A binder for pyrrolidone-carboxylate peptidase from Corynebacterium faces a chemically mixed surface, where aromatic and aliphatic side chains lie among amides, charges and exposed backbone. Covering a nonpolar group releases water favorably, whereas covering a polar one costs hydrogen bonds that the binder must replace. All structures and outcomes here are computed predictions, and no binding has been measured.

Target sequence: MKSVALAGAAALSVGVAAPAASASESAPTVVLTSYGAFTRDHNSSGEVAEKAKEILEQEGVQVIYQEIPTEWGSFASNLENLLEENDPDAIISLGERSGNLNAPAVELMGFNQRQGNDAVGAPGNGPVSEGGPAQRQAPEENRAAQKAASAAGNKINISYNAGRYLCNAALYTNLGFLEEGRVAHAGFVHVPARAKGAPQIEKDGEAVASFVKNLVG

Starting minibinder: QTLEEKLIDEMRGFLNLMKNFIEVMEELQDDDDDADDKLHQLMELIELMVEAVQQIMEIIQKMMEEEQQQ

Predicted starting complex, target first:
């Protein structure tokens, strides 16, 4: 019997974990944000964002996720810093909508108004951006991405009225970045208020991931 | 930003809401499902148009007050 000298040569098992042939350098990079607790003691947008990030990364999208404090005084600078630090292709924010929402809703209109107290009790009033336009509308591609996500079997809808709290202000601000050419895609998705760990969170995350994937590409 | 500039901006916003309203109506005519969602969207747009008219009225009132102060 010949020796197994070939086995010895195969023992060049320097465990070089070459980085997996990951998403190419042209793979889209998405900043995905959620918001911290507001009127409830927890906010579903974080759980939905984490599920969506997991799915998007499996599909080759690079995702930078951050929870944003629900605060008038700091939300915009947090969004600004994410853009400066990461230079993403897209910024998509998620927020919880209380009431009877039963599926994610892609918000299409942001308004230059603030109302209501934030999570630390600071009052909102006046414009989101001094001297900015009264409204900003999401581009048609956002509606098209929602339609594509729905056609793929997800429960996801559109809305024209994000309210006048931090969710609306985030949408208005993200659309401002789009108008300035700082991102190629921008938007906001309201998600249902659910119990922590509710099984519906997975379906919400799948719907958001499908929307984002169809938006960026 | 002058009151006249704000008024023009609000009027353009109102026309845009109207455009969206018509587009949703056209989709409602052509779509064989999602009618309840589209009716909700029409109601949202009506509410927004009412708010825009209120803003327009407030701006005009301010312009009238400034005229009286001259």
């Amino acid at each position: 019997m010949k020796s197994v000298a070939l086995a010895g040569a195969a023992a060049l098992s320097v465990g070089v974990a070459a980085p997996a042939a990951s998403a190419s350098e042209s793979a889209p990079t998405v900043v995905l944000t959620s918001y911290g607790a507001f009127t409830r003691d927890h906010n579903s947008s974080g759980e939905v964002a984490e599920k969506a990030k997991e799915i998007l990364e499996q599909e080759g999208v690079q995702v930078i996720y951050q929870e944003i404090p629900t605060e008038w005084g700091s939300f915009a600078s947090n969004l600004e810093n994410l853009l400066e630090e990461n230079d993403p292709d897209a910024i998509i924010s998620l927020g919880e909508r209380s009431g009877n929402l039963n599926a994610p809703a892609v918000e299409l209109m942001g308004f230059n108004q603030r109302q209501g107290n934030d999570a630390v009790g600071a009052p909102g009033n006046g414009p989101v951006s001094e001297g900015g336009p009264a409204q900003r509308q999401a581009p048609e591609e956002n509606r098209a991405a929602q339609k594509a996500a729905s056609a793929a079997g997800n429960k996801i809808n559109i809305s024209y009225n994000a309210g006048r709290y931090l969710c609306n202000a985030a949408l208005y601000t993200n659309l401002g970045f789009l108008e300035e050419g700082r991102v190629a895609h921008a938007g906001f998705v309201h998600v249902p208020a659910r119990a922590k760990g509710a099984p519906q969170i997975e379906k919400d995350g799948e719907a958001v991931a499908s929307f984002v994937k169809n938006l960026v590409g | 930003q002058t009151l006249e500039e704000k008024l023009i901006d609000e009027m353009r916003g109102f026309l845009n809401l109207m455009k969206n309203f018509i587009e949703v109506m056209e989709e409602l005519q052509d779509d064989d499902d999602d009618a309840d969602d589209k009716l909700h969207q029409l109601m949202e747009l009506i509410e927004l148009m009412v708010e825009a008219v209120q803003q327009i009225m407030e701006i005009i009132q301010k312009m009238m007050e400034e005229e009286q102060q001259q």

The binder has 70 residues, and every residue named with a higher number belongs to the target. Its first helix runs past target A134, Q135 and Q137 toward R143, while its second lies along I158 through N161, and both touch Y160. Each trial alters the best design so far, called the parent.

Trial 1 makes the changes E27->D, E47->A and E51->T, and computed binding goes down sharply. On the first helix, D27 keeps the salt bridges to target R143 and K147. On the second, A47 gives up only a glancing contact with N161, but T51 loses the salt bridge to R164. That loss may contribute, although the three changes cannot be separated.

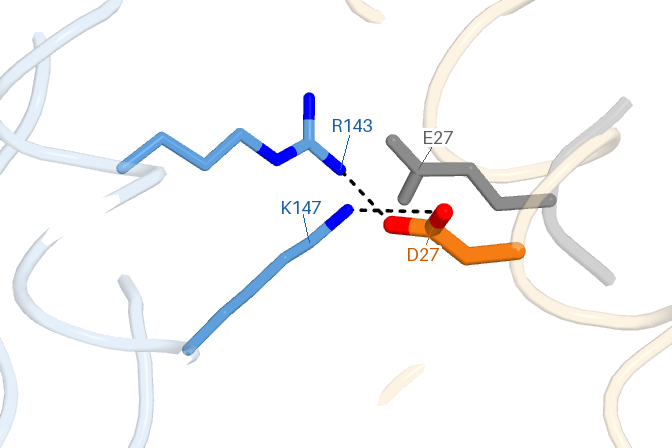
Binder change E27->D beside target R143 and K147, with the old side chain gray, the new one orange and target residues blue. Dashes in these pictures mark polar contacts in a single prediction; some don't hold up in repeat predictions, and the text doesn't count them.

Trial 2, with N20->V, D37->Q and E44->Q, is predicted to bind better. V20 loses a hydrogen bond to target Q137 but offers Y160 a nonpolar neighbor. Q37 still only brushes N157, and Q44 keeps the hydrogen bonds to S159 and the Y160 backbone. Binder E27 loses its bridge to K147. Easier shedding of water could explain the gain, and all three changes pass into the new parent.

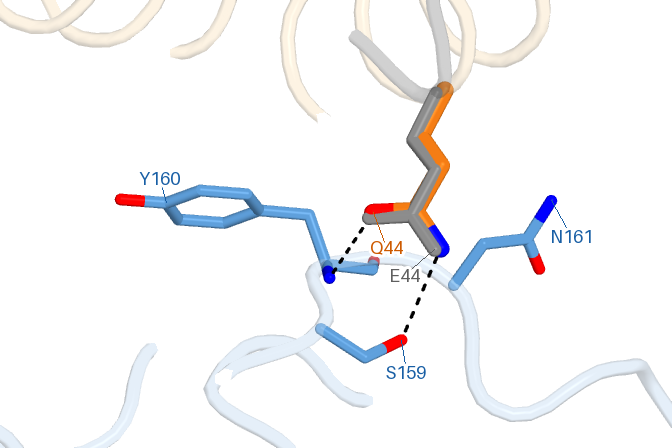
Binder change E44->Q beside target S159, Y160 and N161.

In trial 3, N16->L, L45->F and E47->M score far below the parent. The amide of binder N16 hydrogen bonds to target Q135 and Q137, whereas leucine, though similar in size, merely grazes them. F45 still rests on Y160, and M47 loses only a marginal contact, so the missing amide is the likeliest cause.

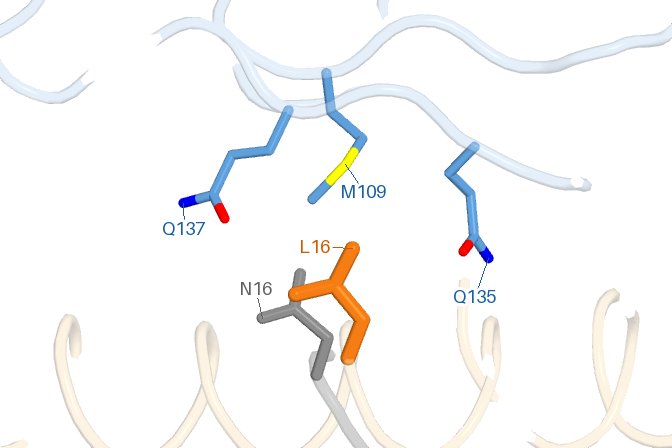
Binder change N16->L beside target M109, Q135 and Q137.

Trial 4 combines E10->M, Q41->Y and L45->W, which are predicted to destabilize the complex greatly. M10 hardly reaches target A134. Y41 gains a hydrogen bond to the I158 backbone but leaves Y160, and W45 also leaves Y160 without finding another partner. These larger rings may fit poorly around the target tyrosine.

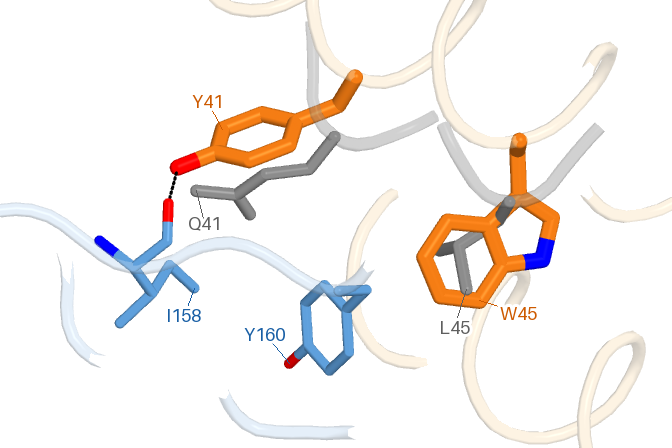
Binder changes Q41->Y and L45->W beside target I158 and Y160.

With V20->T and L48->D, trial 5 underperforms badly in silico. In the parent, V20 lies against target Y160, and L48 against F111, Y160 and N161. The variant cannot be placed reliably, so its contacts are unknown. One plausible penalty is the cost of stripping water from a carboxylate beside aromatic rings.

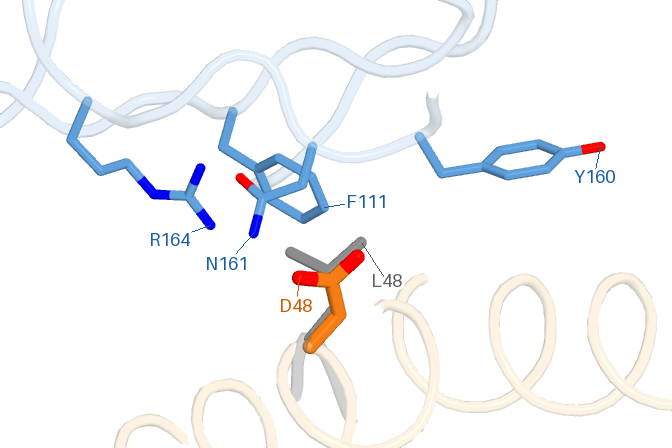
Binder change L48->D, overlaid on the parent's pose, beside target F111, Y160, N161 and R164.

Trial 6 introduces V20->F, V24->W and Q41->M and is predicted to bind much worse. F20 spreads over target L108, M109, Q137 and Y160, and M41 retains its neighbors, but W24 scarcely meets Y160. Binder N16 also loses its bond to Q137, and binder E23 approaches the like charge of E140. The added bulk seems to shift the first helix, at a cost that new contacts do not repay.

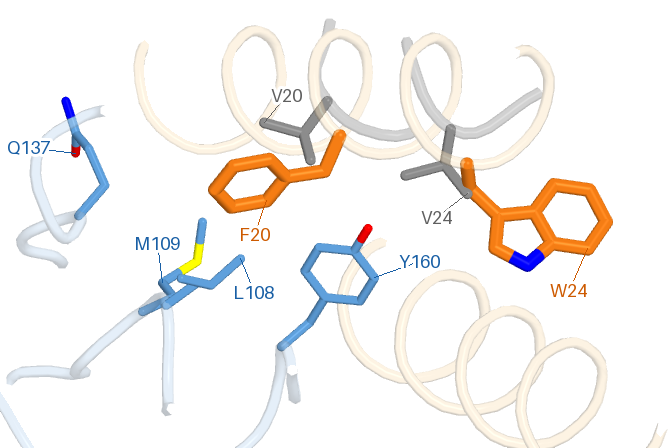
Binder changes V20->F and V24->W beside target L108, M109, Q137 and Y160.

In trial 7, E10->Q and E27->I leave computed binding about the same, and the parent stays. Q10 sits against target A134 as the glutamate does, while I27 gives up the salt bridge to R143. That ion pair appears dispensable, perhaps because water competes well for both charges.

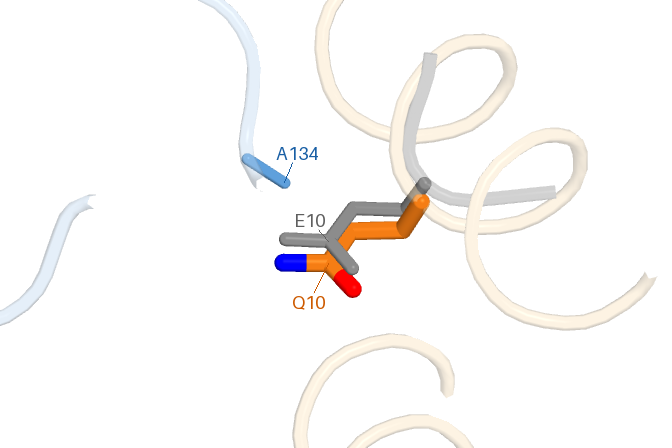
Binder change E10->Q beside target A134.

Trial 8, with L45->S and L48->N, scores about level with the parent and is not kept. S45 loses contact with target Y160. N48 stays against F111 and hydrogen bonds to R164 and the Y160 backbone, while binder E51 loses its bridge to R164. The new bonds may offset these losses, and position 48 evidently can hold a neutral polar group.

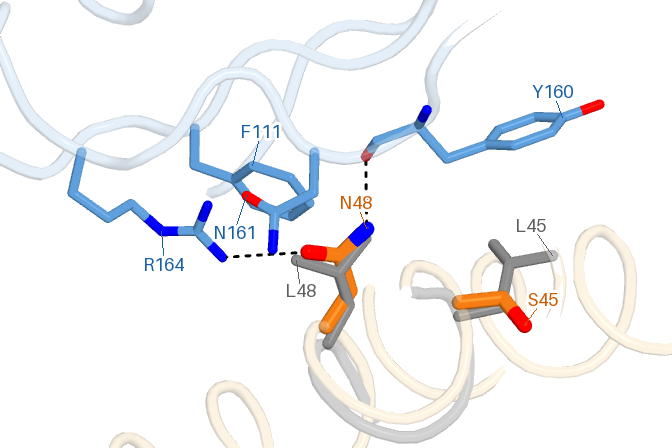
Binder changes L48->N and L45->S beside target F111, Y160, N161 and R164.

Trial 9 applies D9->E and N16->Q, and computed binding goes down. Each change adds one methylene to a side chain on the first helix. Q16 still bonds to target Q135 and Q137, but E9 loses the hydrogen bond to the A134 backbone and most of its contact with P133. The shorter reach of aspartate probably suits this loop.

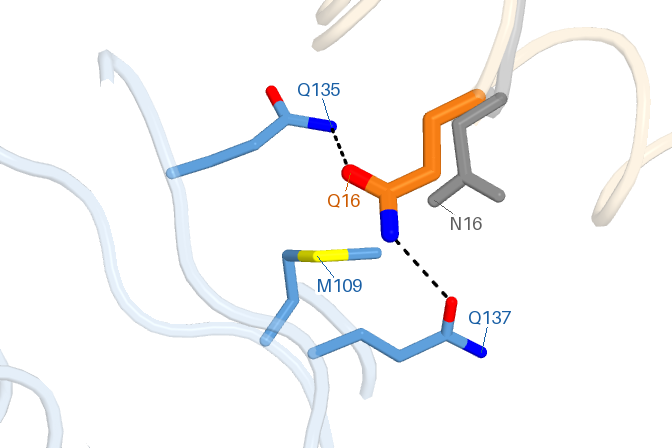
Binder change N16->Q beside target M109, Q135 and Q137.

The changes of trial 10, E10->M, Q37->S and Q44->V, perform much like the parent in silico and are set aside. M10 and S37 only skim the target. V44 touches Y160 but cannot make the glutamine's hydrogen bonds. Binder Q41 now bonds to the Y160 backbone and contacts S159, which may compensate.

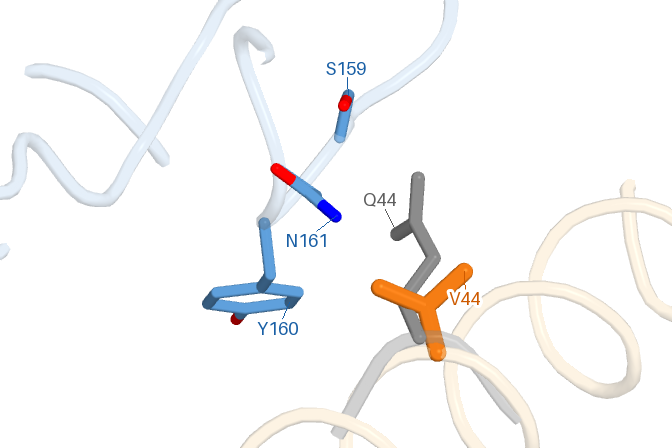
Binder change Q44->V beside target S159, Y160 and N161.

Trial 11 pairs G13->V with Q44->E and is predicted to bind about as well as the parent, which is retained. V13 exchanges a backbone hydrogen bond to target Q135 for packing against A134 and Q135, and E44 preserves the glutamine's contacts. Binder L17 and V20 reach M109, but D9 slips from P133 and E10 from A134, so gains and losses may cancel.

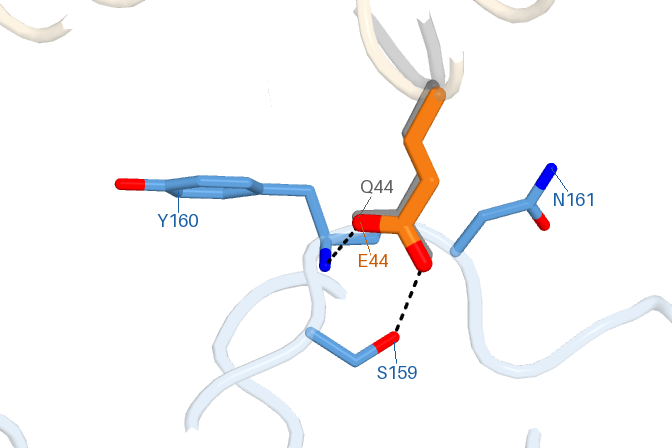
Binder change Q44->E beside target S159, Y160 and N161.

In trial 12, E10->Q and Q44->E make no appreciable difference to computed binding and are not carried forward. Position 10 still meets target A134, and position 44 still bonds to S159 and the Y160 backbone. Acid and amide can both accept hydrogen bonds, which probably explains the tolerance at 44.

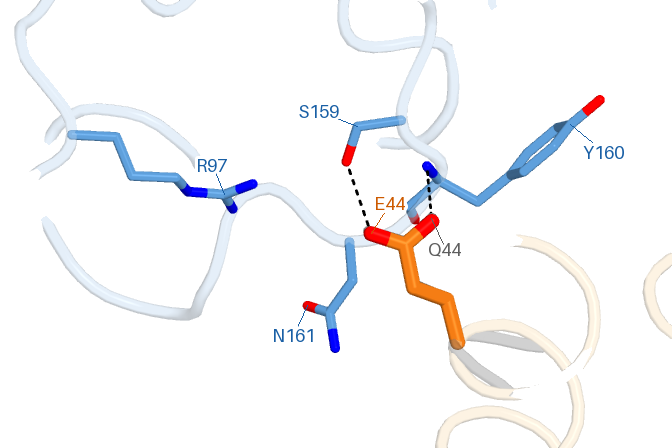
Binder change Q44->E beside target R97, S159, Y160 and N161.

Trial 13 brings Q37->L and Q44->Y and scores far below the parent. No dependable pose emerges to compare with the parent's light touch on target N157 and bonds to S159 and Y160. Since valine is tolerated at 44, the bulk of tyrosine is a better suspect than lost hydrogen bonds, though L37 may share the blame.

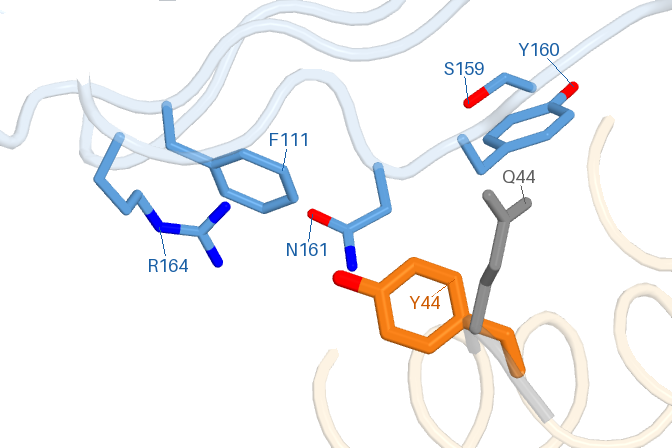
Binder change Q44->Y beside target F111, S159, Y160, N161 and R164.

In trial 14, E10->W and G13->V are predicted to stabilize the complex. W10 keeps the contact with target A134 and extends to Q113. V13 lies against Q135 in place of glycine's backbone hydrogen bond, and binder L17 and V20 settle onto M109. V13 brings no net gain alongside E44 in trial 11, so the benefit may come from the broad indole ring or from the pair together. This variant becomes the parent.

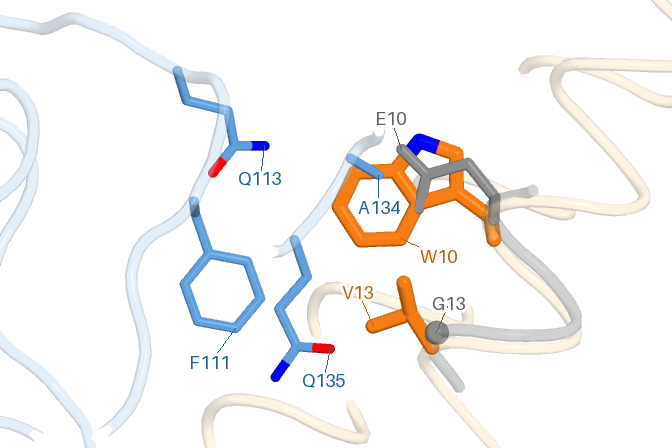
Binder changes E10->W and G13->V beside target F111, Q113, A134 and Q135.

Trial 15 makes M11->I and A52->T, and computed binding holds roughly steady, leaving the parent in place. Neither position has a lasting contact with the target before or after. Binder V13 gains contact with A134 and binder Q55 a hydrogen bond to Q113, without evident benefit.

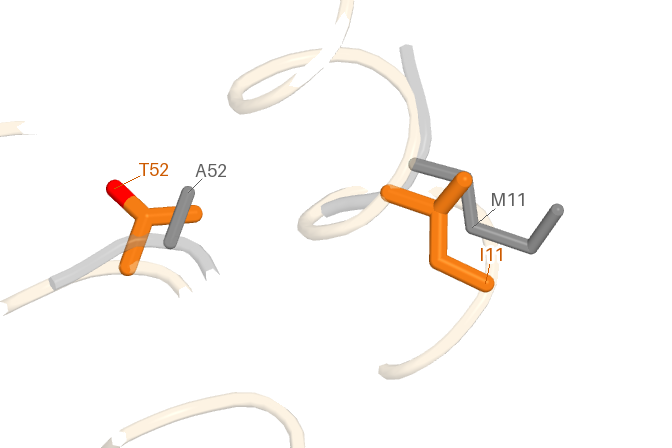
Binder changes M11->I and A52->T, with no target residue near enough to draw.

The best design overall comes from trial 14. It carries E10->W, G13->V, N20->V, D37->Q and E44->Q, has a confidently modelled interface, and is predicted to bind far better than the starting design.

Final sequence: QTLEEKLIDWMRVFLNLMKVFIEVMEELQDDDDDADQKLHQLMQLIELMVEAVQQIMEIIQKMMEEEQQQ

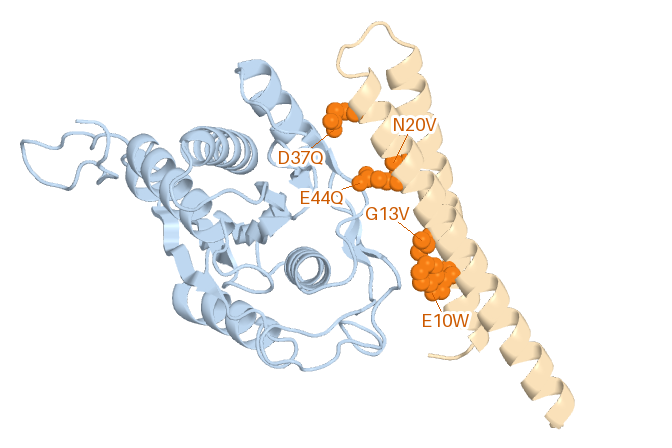
The whole final complex, with the target pale blue, the binder pale orange and side chains that differ from the start as orange spheres.

The predictions favor a binder that surrounds target Y160 and the nearby M109 and F111 with side chains of modest size: aliphatic L17, V20, V24, L45 and L48, together with Q41 and Q44. Position 44 accepts glutamine, glutamate or valine, and serine at 45 is tolerated together with asparagine at 48. Along the first helix, they favor short polar groups, D9 for the target A134 backbone and N16 for Q137, with W10 and V13 jointly covering Q113, A134 and Q135. The salt bridges from binder E27 and E51 each appear negotiable.

The changes to avoid are inferred from variants with several changes at once. They are aromatic bulk around target Y160 at binder positions 20, 24, 41, 44 and 45, a carboxylate at 48, a longer acid at 9, and a side chain at 16 that cannot hydrogen bond.